# Side-chain changes in a minibinder against ribonuclease VapC

The binder covers a largely helical surface of ribonuclease VapC, where methionine, leucine, alanine and proline side chains lie among charged residues and exposed backbone groups. It is a 63-residue minibinder that lays two helices across this surface.

Target sequence: MSVVLDASAIIAMLKGERGAAKVAAEIGGARVSSVNYAEVVSHFVHAGMPEREVDAMLDPLPLTVVPADKALAQIAGRLRAATAEAGLSLGDRFCLALARRDGLPAWTSDQNWKKVADAVEVKVVAIR

Starting binder sequence: SPAYEGLTPEERERRKQRTQGFFSRAIDLYEKAAANDGDDGRRDNIRRNVERLKRVAAETAAL

Structure prediction before any mutation:
Amino acid sequence: MSVVLDASAIIAMLKGERGAAKVAAEIGGARVSSVNYAEVVSHFVHAGMPEREVDAMLDPLPLTVVPADKALAQIAGRLRAATAEAGLSLGDRFCLALARRDGLPAWTSDQNWKKVADAVEVKVVAIR
Amino acid sequence: SPAYEGLTPEERERRKQRTQGFFSRAIDLYEKAAANDGDDGRRDNIRRNVERLKRVAAETAAL
């Protein structure tokens, strides 16, 4: 059964941070919202990597990038009330929306997501 | 590459080494993922993209 990854989980894996091995074990067939994928790209571009080198590093990822269509955007928009006090961003809500829609666990490095897991009806796994 | 233009030799070398570190870690991770993946299509796709990544890594090292 696959998982939904937020940007922080993918970044932690690629940078070898604590939790990287846990993410690497589940990366085959994982899903990521296109909004969160953009955050991963932005992270490495802002770290100073040339755009072509970022693409070359990310292209082998054995995951499905799921487009942020209207239906997903509606779910993400509706999650604001349950997530705002925990400080979750719009990108975080797209990750949770995808997980909720697909009935999959959401994986993150941000333990604050556990505070909202019941309210958003998503199993949250903190990678560290 | 344009990302390295205007840097001092020391700045350029530090950025090159950081990028090579990311490439090396990613290559190792993807080779392990391909070796353990039972899906032929996903495994073949990982391997093709890893070969491209290795070429980019060699080009960056030569800058």
């Amino acid at each position: 059964m696959s998982v939904v990854l937020d940007a922080s989980a993918i970044i932690a894996m690629l940078k070898g941070e604590r939790g990287a091995a846990k993410v690497a074990a589940e990366i085959g067939g994982a899903r990521v919202s296109s909004v969160n994928y953009a955050e991963v790209v932005s992270h490495f571009v802002h770290a100073g990597m040339p755009e072509r080198e970022v693409d070359a590093m990310l292209d082998p990822l054995p995951l499905t990038v799921v487009p942020a269509d209207k239906a997903l955007a509606q779910i993400a928009g509706r999650l604001r009330a349950a997530t705002a006090e925990a400080g979750l961003s719009l990108g975080d809500r797209f990750c949770l929306a995808l997980a909720r829609r697909d009935g999959l666990p959401a994986w993150t490095s941000d333990q604050n997501w556990k505070k909202v897991a019941d309210a958003v009806e998503v199993k949250v796994v903190a990678i560290r | 590459s344009p990302a390295y233009e205007g840097l001092t030799p020391e700045e350029r070398e530090r950025r090159k080494q950081r990028t090579q570190g990311f490439f090396s870690r990613a290559i190792d991770l993807y080779e392990k993922a391909a070796a353990n993946d039972g899906d032929d299509g996903r495994r073949d796709n990982i391997r093709r993209n890893v070969e491209r990544l290795k070429r980019v890594a060699a080009e960056t090292a030569a800058l």

Nothing here is measured in a laboratory: both the structures and the outcomes are computed. Each trial makes one mutation in the parent, meaning the best binder design so far, and is judged against it. The starting design is the first parent.

## Trial 1: Leu53Tyr

Leu53Tyr, in the binder's second helix, is predicted to be very harmful. The parent's leucine rests against target Ala56 and Met57, whereas the tyrosine variant cannot be placed reliably on the target. A large ring with a polar hydroxyl probably fits poorly into this small nonpolar site. Leu53 stays.

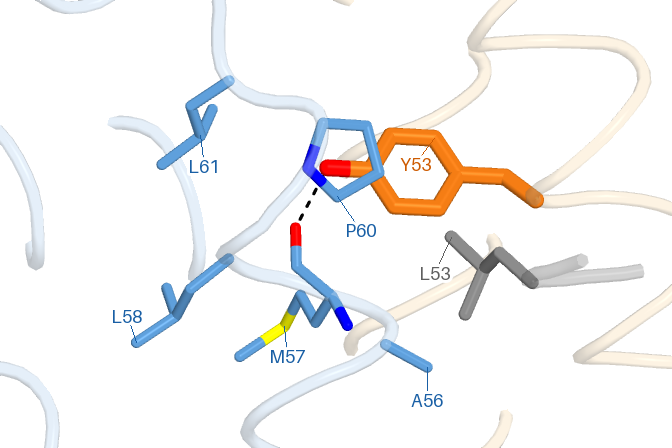
Leu53Tyr beside target Ala56, Met57 and Pro60, with the old side chain in gray, the new one in orange and target residues in blue. In every panel, a dashed line is a polar contact in that particular model; a bond that most other predictions lack is treated as absent in the text.

## Trial 2: Leu53Val

With Leu53Val, the design is expected to be a weaker binder. Valine, one carbon shorter, loses target Met57 and only grazes Ala56 and Pro60, while binder Ile46 parts from target Pro62. New contacts elsewhere do not compensate: binder Thr19 meets target Met49, binder Phe22 meets target Ala47, and binder Arg25 hydrogen-bonds to the backbone of target Lys15. Together with the tyrosine result, this suggests that the site needs leucine's reach without extra bulk, and the parent is kept.

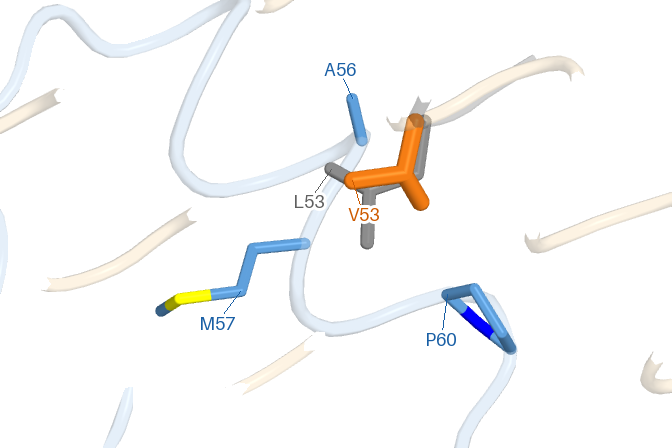
Leu53Val with target Ala56, Met57 and Pro60.

## Trial 3: Tyr30Lys

Tyr30Lys, in the first helix, is predicted to be severely harmful. Tyrosine does two jobs in the parent, hydrogen-bonding to the backbone of target Met57 and lying against target Pro60 and Leu61. The lysine variant has no dependable binding arrangement. Lysine can donate a hydrogen bond, but its flexible, charged chain is presumably a poor substitute for a rigid ring. The mutation is dropped.

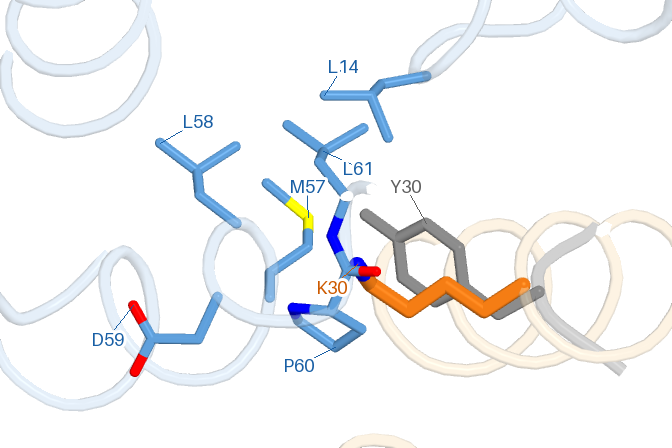
Tyr30Lys, overlaid on the parent's pose, with target Met57, Pro60 and Leu61.

## Trial 4: Arg15Lys

A much weaker binder is expected from Arg15Lys, in the first helix. Arginine touches Gly48 in a target loop, and lysine touches target Pro50 instead. The positive charge is preserved, and this small shift in contact does not explain so large a loss. Binder Arg15 is retained.

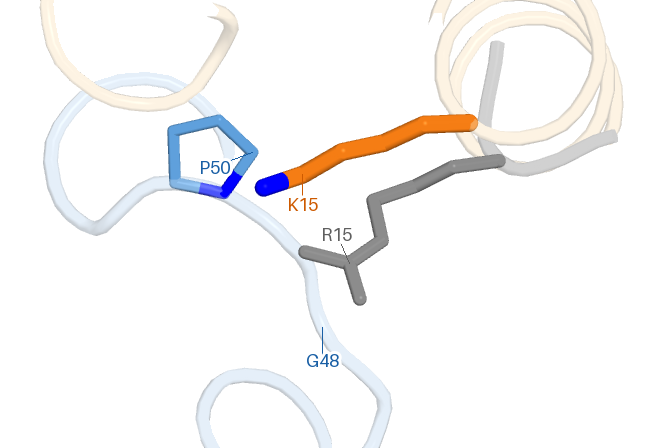
Arg15Lys near target Gly48 and Pro50.

## Trial 5: Asn49Leu

In the second helix, Asn49Leu is predicted to be highly harmful. Asparagine sits against target Asp59 and Pro60, and with leucine no well-defined complex emerges. The mutation exchanges a polar amide for a branched hydrocarbon beside an acidic residue, but without a reliable structure the cause of the loss remains open. The parent is unchanged.

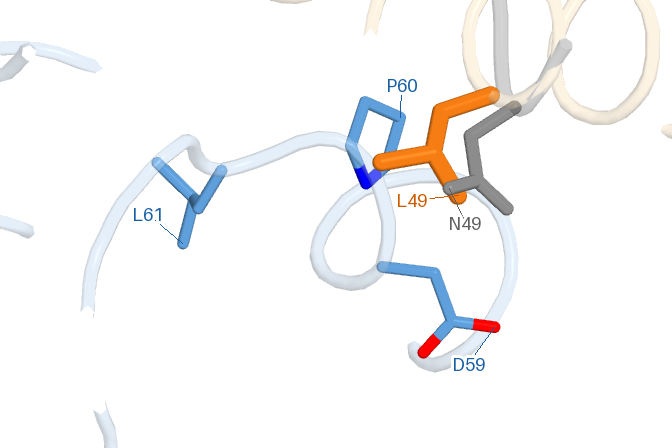
Asn49Leu, overlaid on the parent's pose, with target Asp59, Pro60 and Leu61.

## Trial 6: Tyr30Ile

The Tyr30Ile variant is expected to be a far weaker binder. Its position on the target is uncertain, and isoleucine has neither a hydroxyl for the backbone of target Met57 nor a flat ring for Pro60 and Leu61. Since a charged and a nonpolar replacement both fare badly, tyrosine's combination of shape and hydrogen bonding appears to matter, although these trials do not separate the two. Tyr30 stays.

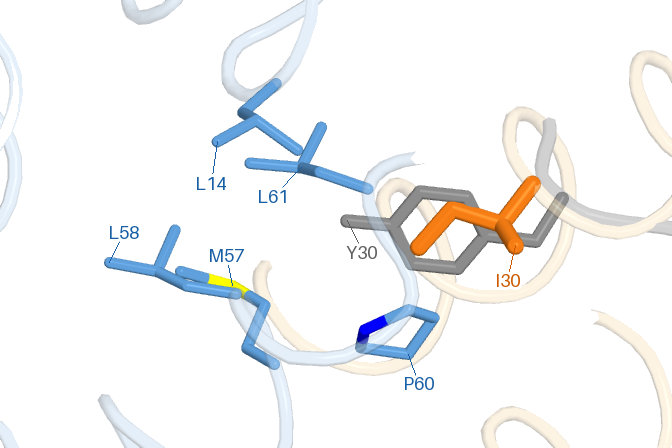
Tyr30Ile, overlaid on the parent's pose, with target Met57, Pro60 and Leu61.

## Trial 7: Ala33Ile

Ala33Ile, in the first helix, is predicted to be very helpful. Alanine makes no consistent contact with the target, whereas isoleucine reaches target Ala24 and Ile27. Binder Phe22 also gains target Ala47, and binder Leu29 gains target Leu14. The larger side chain probably covers nonpolar surface that a methyl group cannot reach, and may help seat the rest of the helix. This variant becomes the parent.

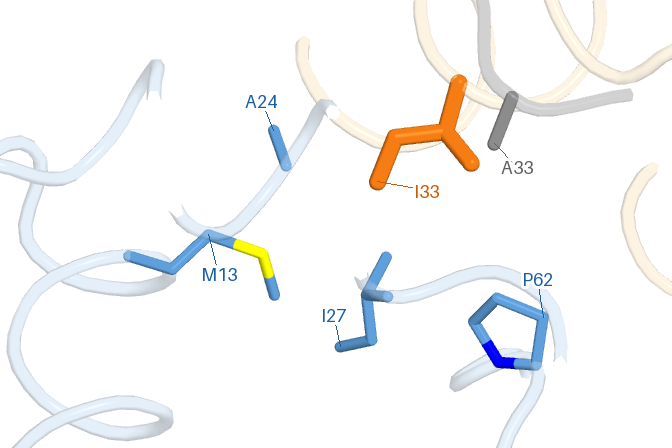
Ala33Ile with target Met13, Ala24, Ile27 and Pro62.

## Trial 8: Arg42Lys

Arg42Lys, in the second helix, is expected to give a weaker binder. Arginine lies against the target loop at Gly28 and Gly29, which lysine only brushes. Binder Ile33 also loses target Ala24, although binder Arg25 gains a hydrogen bond to the backbone of target Lys15. Glycines leave the backbone exposed, and arginine's flat guanidinium group may cover it better than lysine's narrow tip. Arg42 is kept.

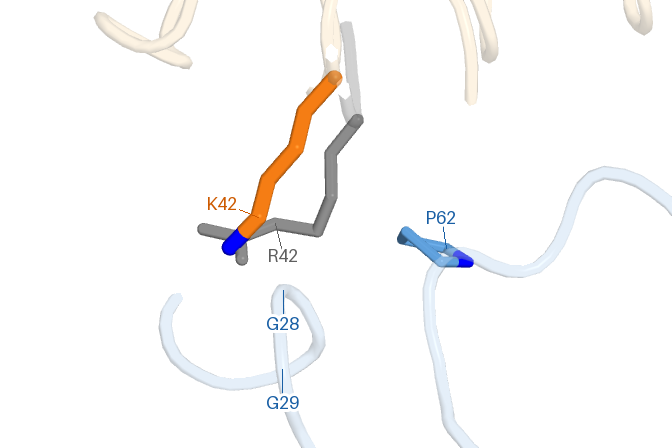
Arg42Lys beside target Gly28, Gly29 and Pro62.

## Trial 9: Asn49Phe

Asn49Phe is predicted to be harmless, leaving the design about level with the parent. The ring meets target Asp59 and Pro60, just as asparagine does. This argues against a simple need for polarity as the reason for the Asn49Leu result. Side-chain shape may matter, or the parent may be more tolerant now that it carries Ile33. With no gain, Asn49 remains.

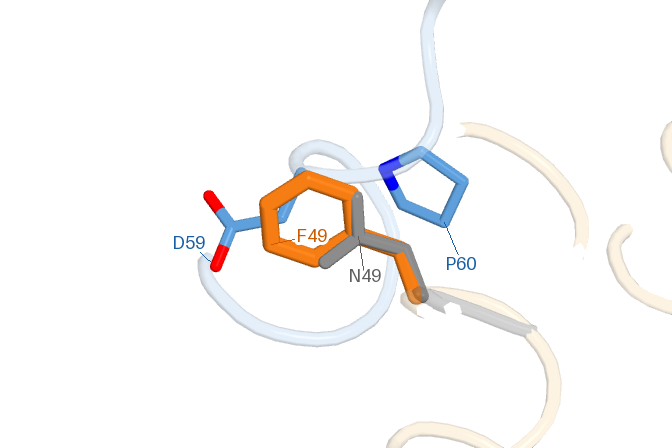
Asn49Phe with target Asp59 and Pro60.

## Trial 10: Phe22Leu

With Phe22Leu, in the first helix, the binder is expected to be about as strong as the parent. Phenylalanine spans target Phe44, Ala47 and Met49, of which leucine keeps only Phe44. Binder Arg15, Ala26 and Leu29 lose target Gly48, Met57 and Leu14, respectively, while binder Val50 and Thr60 gain packing against target Pro60 and Glu53. Gains on the second helix may offset losses on the first. The mutation is not carried forward.

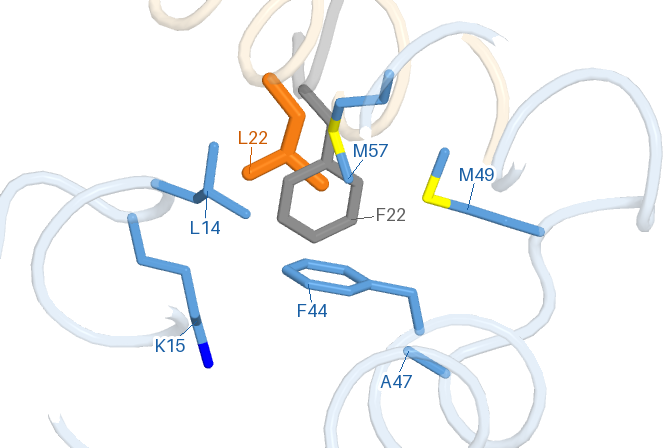
Phe22Leu among target Lys15, Phe44, Ala47 and Met49.

## Trial 11: Tyr4Phe

Tyr4Phe, in the loop near the binder's N terminus, is predicted to be harmless. Both rings rest on target Pro50, so the hydroxyl seems to contribute little here. Removing it brings no advantage either, and the parent keeps Tyr4.

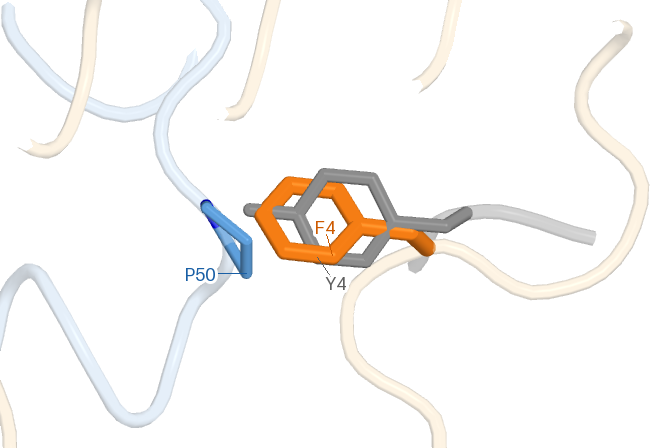
Tyr4Phe next to target Pro50.

## Trial 12: Ile33Pro

Ile33Pro is expected to make a much weaker binder. Isoleucine contacts target Ala24 and Ile27, while the proline variant settles into no trustworthy orientation. Proline has less reach and lacks the backbone NH that helical hydrogen bonding requires, so it probably both gives up the packing and disturbs the first helix. Ile33 stays.

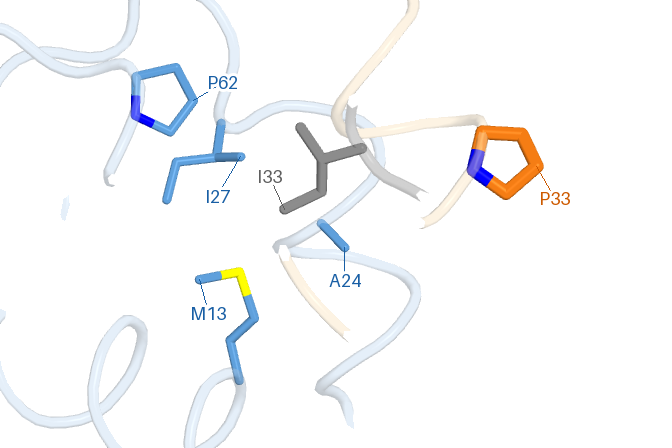
Ile33Pro, overlaid on the parent's pose, with target Met13, Ala24 and Ile27.

## Trial 13: Leu29Ile

Little change in binding strength is predicted for Leu29Ile, in the first helix. Leucine touches target Met13 and Leu14. Isoleucine keeps only Met13, which binder Ile33 now also reaches. This nonpolar patch appears to accept either branching pattern, and the parent keeps Leu29.

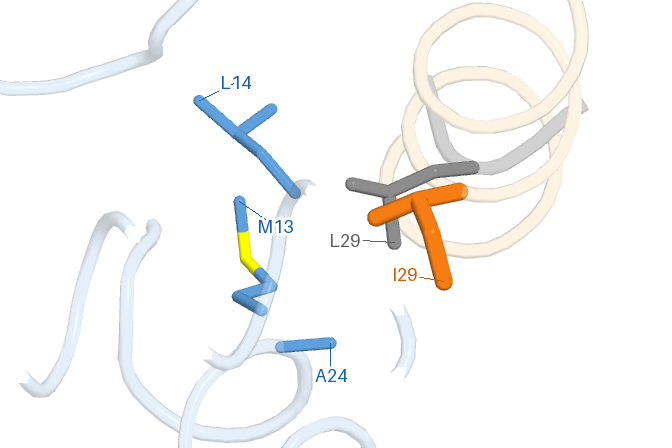
Leu29Ile with target Met13, Leu14 and Ala24.

## Trial 14: Phe23Leu

Phe23Leu, in the first helix, is expected to yield a stronger binder. Leucine contacts the same target residues as phenylalanine, namely Met49, Glu53 and Met57, so the contacts alone do not account for the gain. A smaller aliphatic side chain may fit against the two methionines more comfortably than a rigid ring. The variant, carrying both Leu23 and Ile33, becomes the parent.

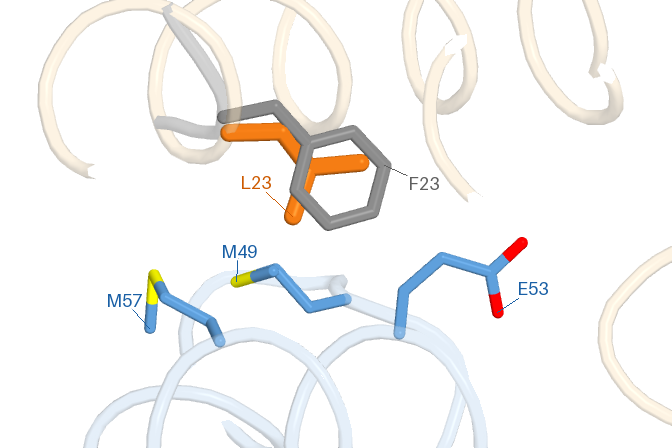
Phe23Leu with target Met49, Glu53 and Met57.

## Trial 15: Arg15Lys

Made in the current parent, Arg15Lys is predicted to be harmless, with no clear gain. Here arginine both touches target Gly48 and hydrogen-bonds to its backbone. Lysine again shifts to target Pro50, and binder Arg18 loses its hydrogen bond to the backbone of target Ala47. The same mutation is predicted to be very harmful in the starting design, which suggests that an interface with Leu23 and Ile33 depends less on this position. Arg15 is retained.

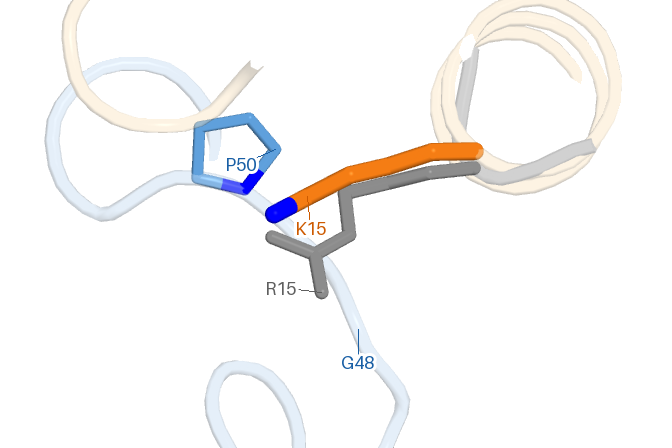
Arg15Lys with target Gly48 and Pro50.

## Trial 16: Leu23Met

The Leu23Met variant is expected to bind about as well as the parent. Methionine keeps the contact with target Glu53 but not those with Met49 and Met57. Binder Thr19 picks up target Met49 and binder Val50 reaches target Pro60, while binder Arg15 loses its hydrogen bond to target Gly48. The added packing may balance the losses, and the result fits a preference for a non-aromatic, nonpolar side chain here. Leu23 stays.

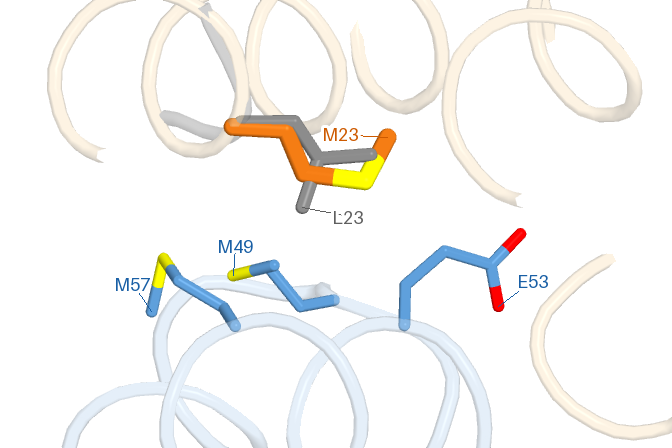
Leu23Met with target Met49, Glu53 and Met57.

## The final design

The best design overall is Phe23Leu/Ala33Ile, which is expected to be a much stronger binder than the starting design. Its interface is modelled with confidence. Alongside the nonpolar packing, binder Arg15, Arg18 and Tyr30 hydrogen-bond to the target backbone at Gly48, Ala47 and Met57, respectively. On the second helix, binder Glu59 forms a salt bridge with target Arg52, and binder Thr60 hydrogen-bonds to target Glu53.

Final binder sequence: SPAYEGLTPEERERRKQRTQGFLSRAIDLYEKIAANDGDDGRRDNIRRNVERLKRVAAETAAL

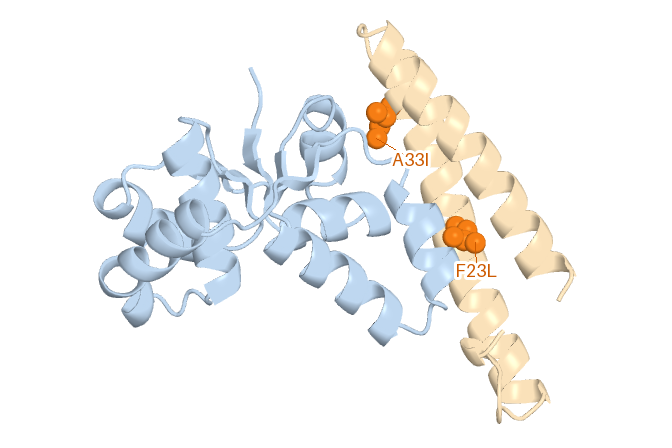
The whole final complex, with the target in pale blue, the binder in pale orange and the side chains changed by Phe23Leu/Ala33Ile as orange spheres.

## What this target wants from a binder

The predictions favor closely fitted nonpolar side chains around target Met57. At binder position 53 that means leucine, with valine apparently too short and tyrosine too bulky. At position 23 they favor leucine over phenylalanine, and methionine does about as well as leucine. Position 30 calls for tyrosine, which supplies both ring packing and a hydrogen bond to the target backbone. Farther along the surface, they favor isoleucine at binder position 33 to reach target Ala24 and Ile27, and arginine at binder position 42 against target Gly28 and Gly29.

Binder positions 4, 22 and 29 each accept the conservative replacement tried. Arginine at 15 and asparagine at 49 are the safer choices, since replacements there are tolerated only in the improved parents. The predictions argue against changing the size of Leu53, removing the phenol ring of Tyr30, swapping Arg42 for lysine, putting leucine at position 49, and using alanine or proline at position 33.